The target is a thiamine-binding protein domain-containing protein from Deferribacterales, possibly just one domain of it.

Target sequence: MSAMVFFSATPIGKEESVSKYVARVVKKIKESGFNWQLTPMGTIVEGENLKEVLNVVADAVEELKDCNRISISIKIDYRRDRKSGLDKKVESVMSKIEK

Starting nanobody (VHH), numbered sequentially rather than by an antibody scheme: QVQLQESGGGLVQAGGSLRLSCAASGSSFFIILMGWYRQAPGKQRELVAAITFNGKAVYANSVKGRFTISRDNAANTVYLQMNSLKPEDTAVYYCNVDARDFDFEEYDYWGQGTQVTVSS

All structures and binding effects here were computed by a model, and none was measured.

The first mutant combined L33→H in CDR1 with F102→W in CDR3, and the pair lowered predicted binding. H33 made a hydrogen bond to the backbone of target L86 and leaned on K89, which the leucine had only grazed. But F102 had lain against target F6, T39 and M41, with a backbone hydrogen bond to K75, and the bulkier tryptophan kept only F6. The pose shifted too, and neither replacement could be blamed alone.

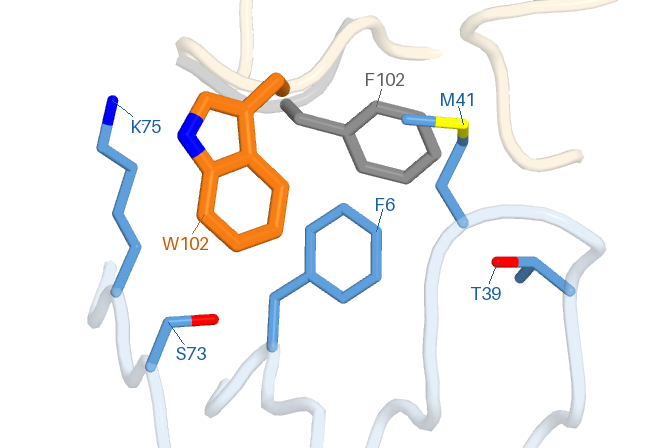
F102→W near target F6, T39, M41 and K75, with the old side chain gray, the new one orange and target residues blue. Dashes in these pictures mark polar contacts in a single prediction; the text follows the consensus of the predictions, so the two can differ.

By the model's reckoning, the mutant with S28→G, D98→L and F102→E was a weaker binder than the baseline, still the starting design. It could not be placed reliably on the target. Binder S28 had made no lasting contact, but D98 had formed a salt bridge with target K89, and F102 had sat in a largely nonpolar patch. Losing the bridge or putting a charge in that patch could each have hurt.

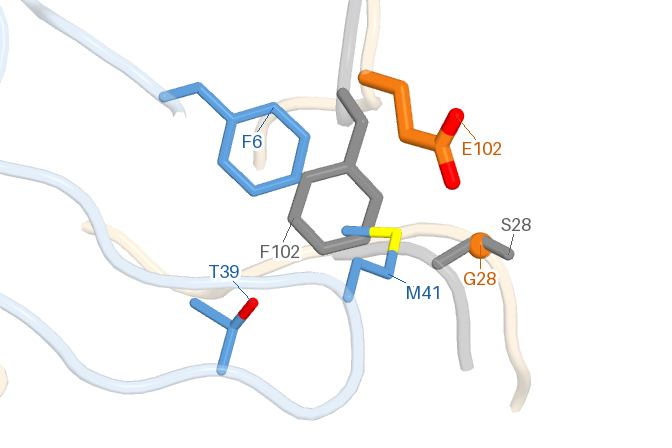
F102→E and S28→G, with target F6, T39 and M41.

For F104→L in CDR3, the computed call was better, and this became the baseline. Leucine touched the same target strand residues as phenylalanine had: M4, F6, K75, I76 and D77. The pose shifted, with binder F30 taking over the F6 and T39 contacts from F102. The smaller, still hydrophobic side chain may have let the loops settle more comfortably.

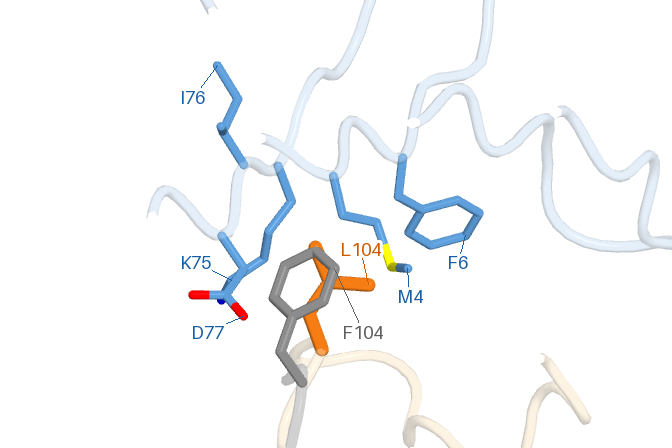
F104→L among target M4, F6, K75, I76 and D77.

Carrying D98→L alone, the binder was expected to attach far less firmly. In the baseline, this CDR3 aspartate formed salt bridges with K88 and K89 on the target's helix, whereas leucine merely brushed G85. Binder E106 also lost its bridges to R79 and K88. That basic stretch apparently needed an acidic partner.

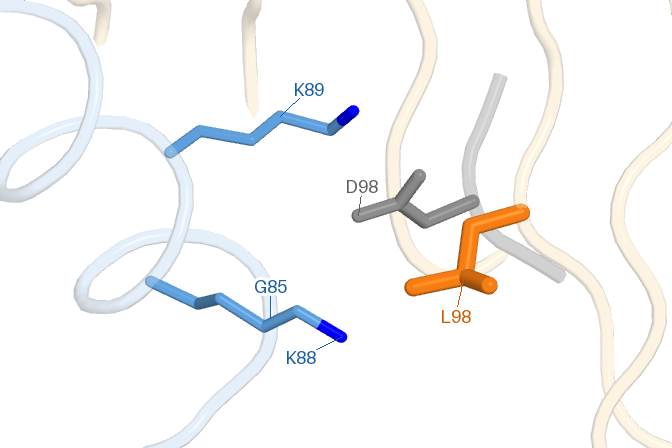
D98→L beside target G85, K88 and K89.

Compared with the baseline, the mutant with F30→N in CDR1 and I51→Y in CDR2 showed a large loss of predicted affinity. No dependable binding arrangement emerged. Binder F30 had covered target F6, T39 and I44, a job poorly suited to a small polar amide. I51 had hardly reached target L86, though a bulky tyrosine there might have disturbed the nanobody itself.

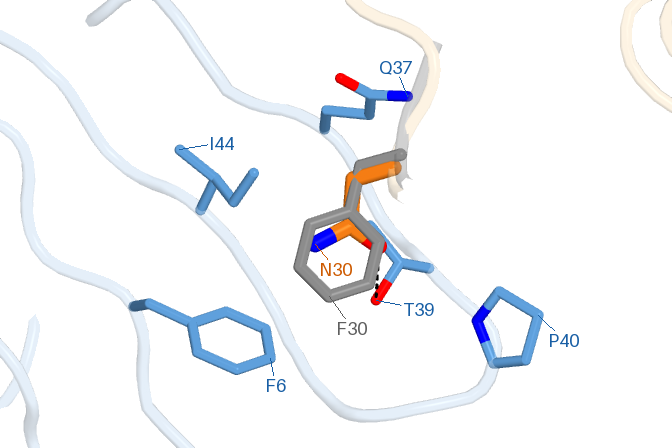
F30→N near target F6, T39 and I44.

With E106→W in CDR3, the complex was predicted to form less readily. The glutamate had paired with target R79, R82 and K88, while tryptophan only skimmed R82. Binder D98 lost its lysine salt bridges as well. Aromatic bulk seemed a poor substitute for negative charge here.

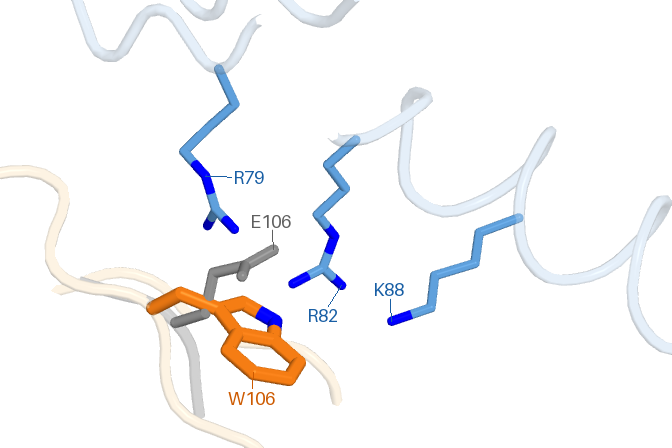
E106→W facing target R79, R82 and K88.

Next came F53→W with N54→L in CDR2, which raised predicted binding, and both were carried forward. W53 rested on target W36 and Q37, as the phenylalanine had. L54 gave up the asparagine's hydrogen bonds to W36 but stayed against that residue. More hydrophobic surface over this strand may have outweighed the lost bonds, although the replacements were never tested separately.

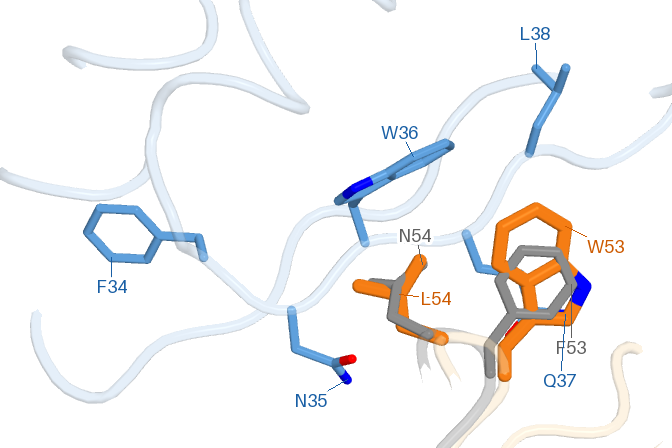
F53→W and N54→L along target N35, W36, Q37 and L38.

The model reckoned the L104→R mutant a far weaker binder than the baseline, and could not settle on how it docked. The leucine had nestled against target F6, K75, I76 and D77. Even with D77 nearby, arginine probably suited this spot badly, since it would bring a long, positively charged side chain next to F6 and K75.

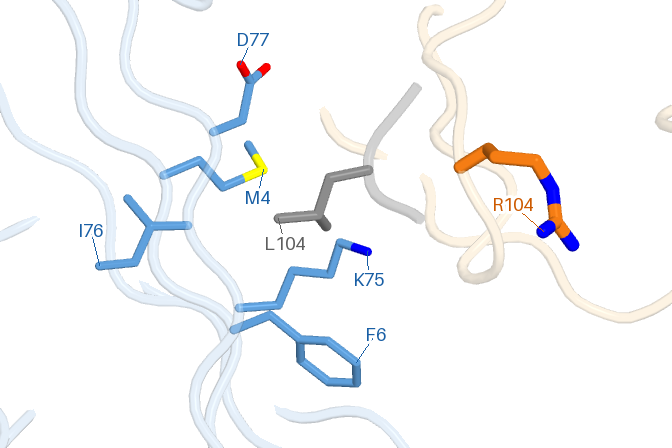
L104→R laid onto the earlier design's pose, with target M4, F6, K75, I76 and D77.

For F102→Y, the computed call was no real difference, so the baseline stayed. Tyrosine kept the phenylalanine's contact with target M41 and also reached F6, while binder F30 lost F6. It looked like one ring trading a contact with another, with the added hydroxyl tolerated.

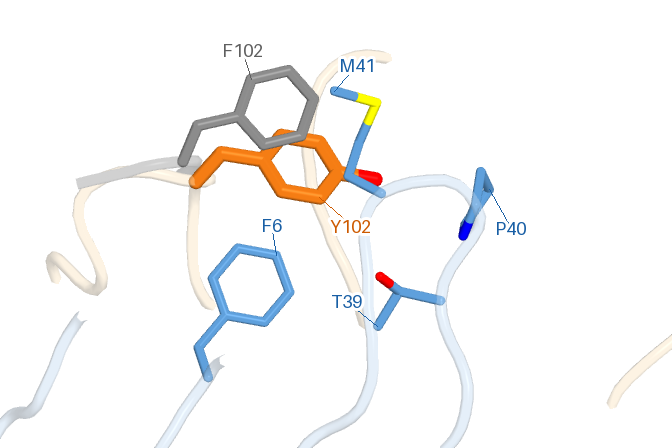
F102→Y near target F6 and M41.

Carrying T52→S in CDR2, the binder was expected to hold on less firmly. Threonine had pressed against L86 on the target's helix, and serine, a methyl group shorter, scarcely reached it. That small loss of packing was the likely cost.

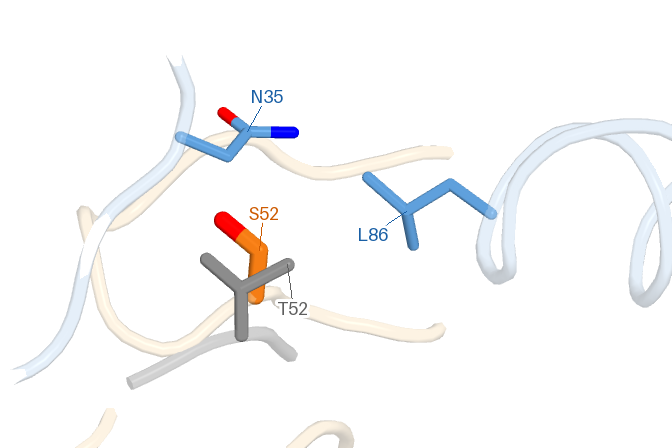
T52→S beside target N35 and L86.

Against the baseline, the mutant with L33→I and T52→N showed essentially no change in predicted affinity, and it was not adopted. Isoleucine kept the leucine's contacts with target G85, L86 and K89. N52 stayed against L86 and added a hydrogen bond to target N35, while binder A50 lost touch with K89. The gain and loss may have cancelled.

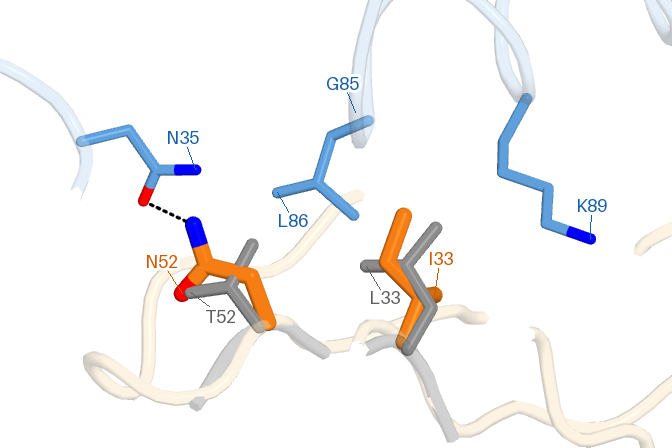
L33→I and T52→N, with target N35, G85, L86 and K89.

With V58→S, R100→K and E106→I together, the complex was predicted to form far less readily, and its geometry was left uncertain. Binder V58 had sat against target L86 and V90, R100 had touched M4 and paired with D77, and E106 had bridged to R79, R82 and K88. Lysine at least preserved a charge, while the other replacements removed a hydrophobic contact and an acid. Their shares of the damage could not be separated.

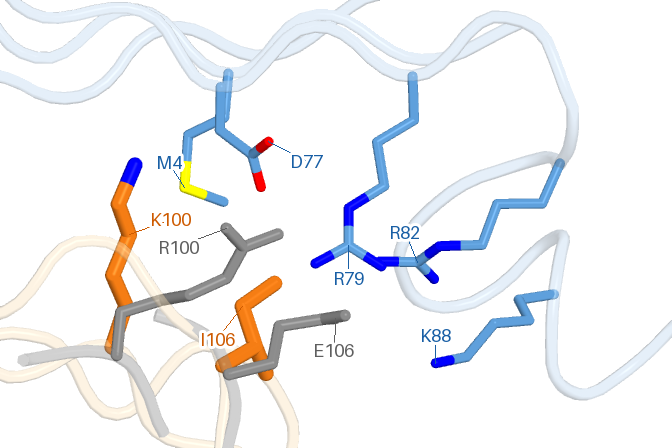
R100→K and E106→I laid onto the earlier design's pose, with target M4, D77, R79, R82 and K88.

L33→I and T52→N then returned alongside D98→E. This combination raised predicted binding and became the baseline. I33 and N52 made the same contacts as in their earlier pairing. At binder position 98, the aspartate's salt bridge to target K89 gave way to a glutamate bridge to K88, and L104 regained a contact with target M4. Since the pair alone had been neutral, D98→E made the difference in this setting, perhaps by keeping the charge while extending its reach.

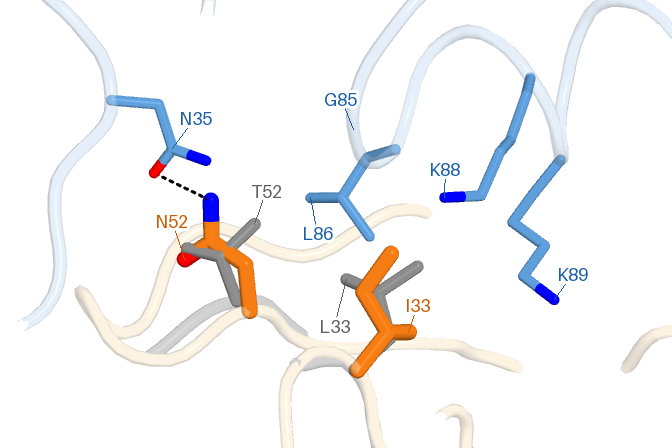
L33→I and T52→N, with target N35, G85, L86, K88 and K89.

By the model's reckoning, the V58→R mutant bound far more weakly than the baseline. The valine, in CDR2, had fitted against target L86 and V90. Arginine kept L86 and gained a salt bridge to D87, but lost V90, and binder L104 came off M4. An exposed ion pair apparently could not repay the loss of compact hydrophobic packing.

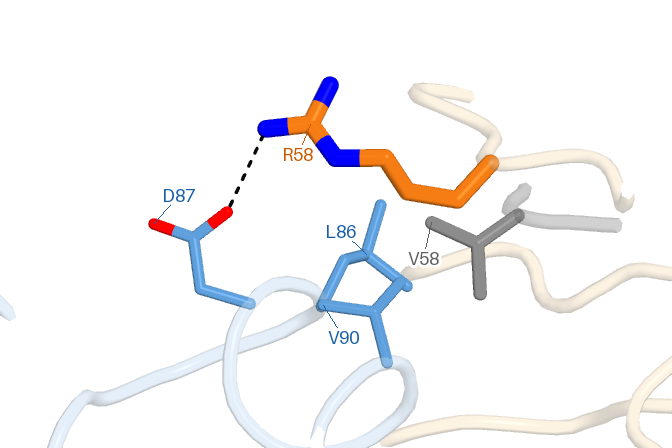
V58→R near target L86, D87 and V90.

For I32→L in CDR1, the computed call was far worse. The model found no trustworthy placement for the mutant, although isoleucine had only lightly touched target M4, Q37 and I44. Those contacts did not explain so large an effect. Possibly the beta-branched side chain helped to shape the loop.

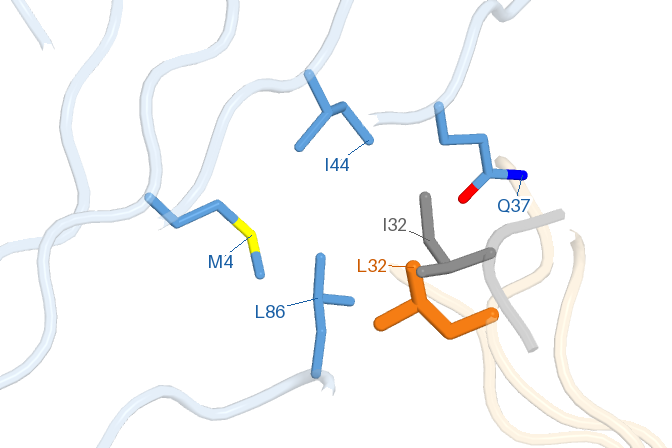
I32→L near target M4, Q37 and I44.

Carrying F30→S, L54→Y and F102→L, the binder was expected to attach far less firmly, and its position on the target was unresolved. Binder F30 had spanned target F6, T39, M41 and I44, L54 had lain on N35 and W36, and F102 had touched M41. Removing the broadly engaged F30 ring was a natural suspect, as in the F30→N mutant, but other replacements accompanied it both times.

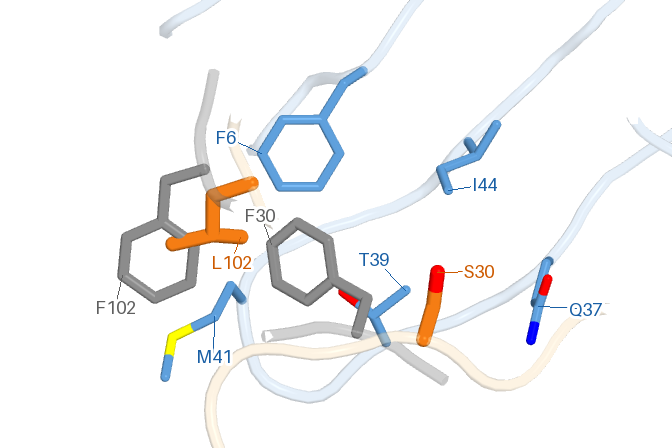
F30→S and F102→L, with target F6, T39, M41 and I44.

Relative to the baseline, the I32→Y mutant showed a loss of predicted affinity. Tyrosine made much more contact than isoleucine had, lying against target M4, E46 and G85 and hydrogen bonding to E46 and the G85 backbone. Meanwhile binder F30 slipped off F6 and M41. As with leucine at this position, the replacement may have disturbed how CDR1 sat.

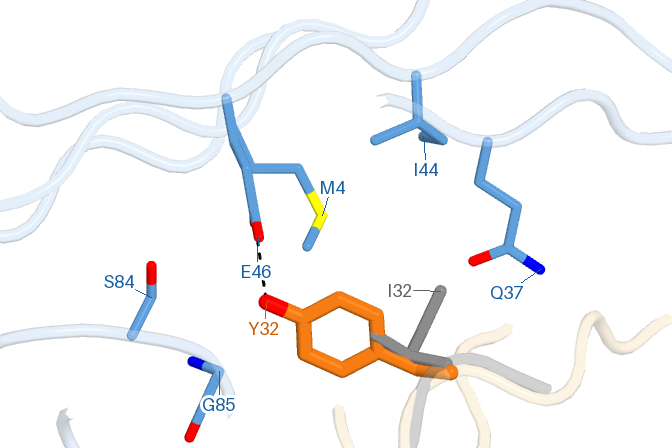
I32→Y among target M4, Q37, I44, E46 and G85.

With the reversion N52→T, the complex was predicted to form far less readily. Threonine still touched target L86 but lacked the hydrogen bond to N35, and binder F30 again lost F6 and M41. The asparagine therefore mattered alongside I33 and E98, probably as an anchor for the pose, even though it had brought no net gain when paired with L33→I alone.

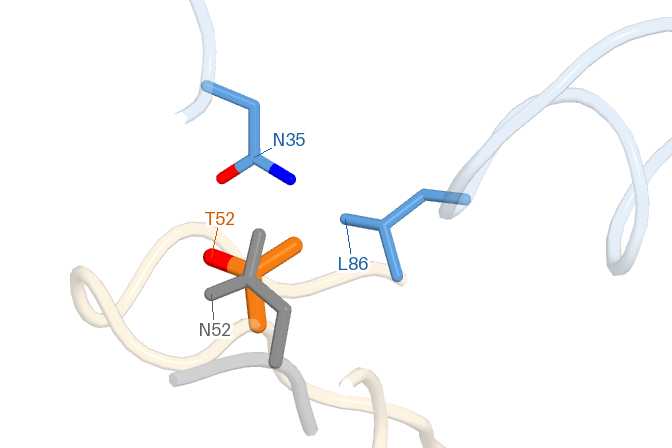
N52→T beside target N35 and L86.

The replacement I31→R in CDR1 sharply lowered predicted binding. Binder I31 had made a backbone hydrogen bond to target Q37, whereas arginine held no stable contact. Binder F30 also lost M41, and W53 lost W36. Since arginine has the same backbone groups, the side chain presumably helped to position the loop.

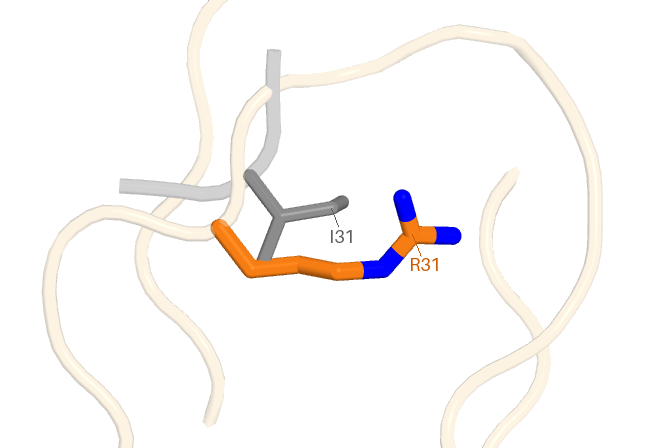
I31→R, with no target residue close enough to be drawn.

The best design overall carried L33→I, T52→N, F53→W, N54→L, D98→E and F104→L. It was predicted to bind far better than the starting nanobody, with a confidently modelled interface.

Final sequence: QVQLQESGGGLVQAGGSLRLSCAASGSSFFIIIMGWYRQAPGKQRELVAAINWLGKAVYANSVKGRFTISRDNAANTVYLQMNSLKPEDTAVYYCNVEARDFDLEEYDYWGQGTQVTVSS

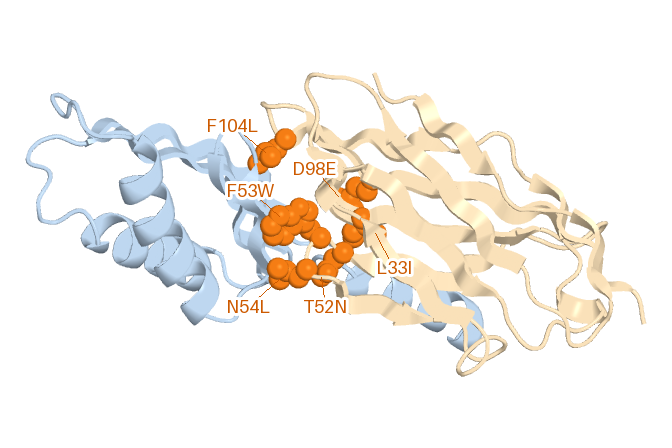
The whole final complex, with the target pale blue, the binder pale orange and side chains that differ from the start as orange spheres.

Across the target's strands, the predictions favored hydrophobic coverage. That meant keeping binder F30 over target F6, T39, M41 and I44, and using leucine rather than phenylalanine at 104, against M4, F6 and K75 to D77. Either phenylalanine or tyrosine served at 102, beside M41. Binder W53 and L54, as a pair, suited the stretch around target W36. The isoleucines at binder positions 31 and 32 were best left alone, despite their modest side-chain contacts.

At the target's helix, the predictions favored compact hydrophobic side chains, with binder V58 on L86 and V90, and isoleucine at 33 against L86 and K89. Binder N52 linked this region to target N35 and mattered in the final combination. The target's basic residues called for acids: glutamate at binder position 98 for K88, and at 106 for R79 and R82. Binder R100 paired with target D77, but was never tested alone.

The things to avoid, by these predictions, were nonpolar replacements for those acids, arginine at binder positions 31, 58 or 104, and serine at 52. A new hydrogen bond or salt bridge was not enough in itself, and tended to come with weaker predicted binding when existing hydrophobic contacts were lost.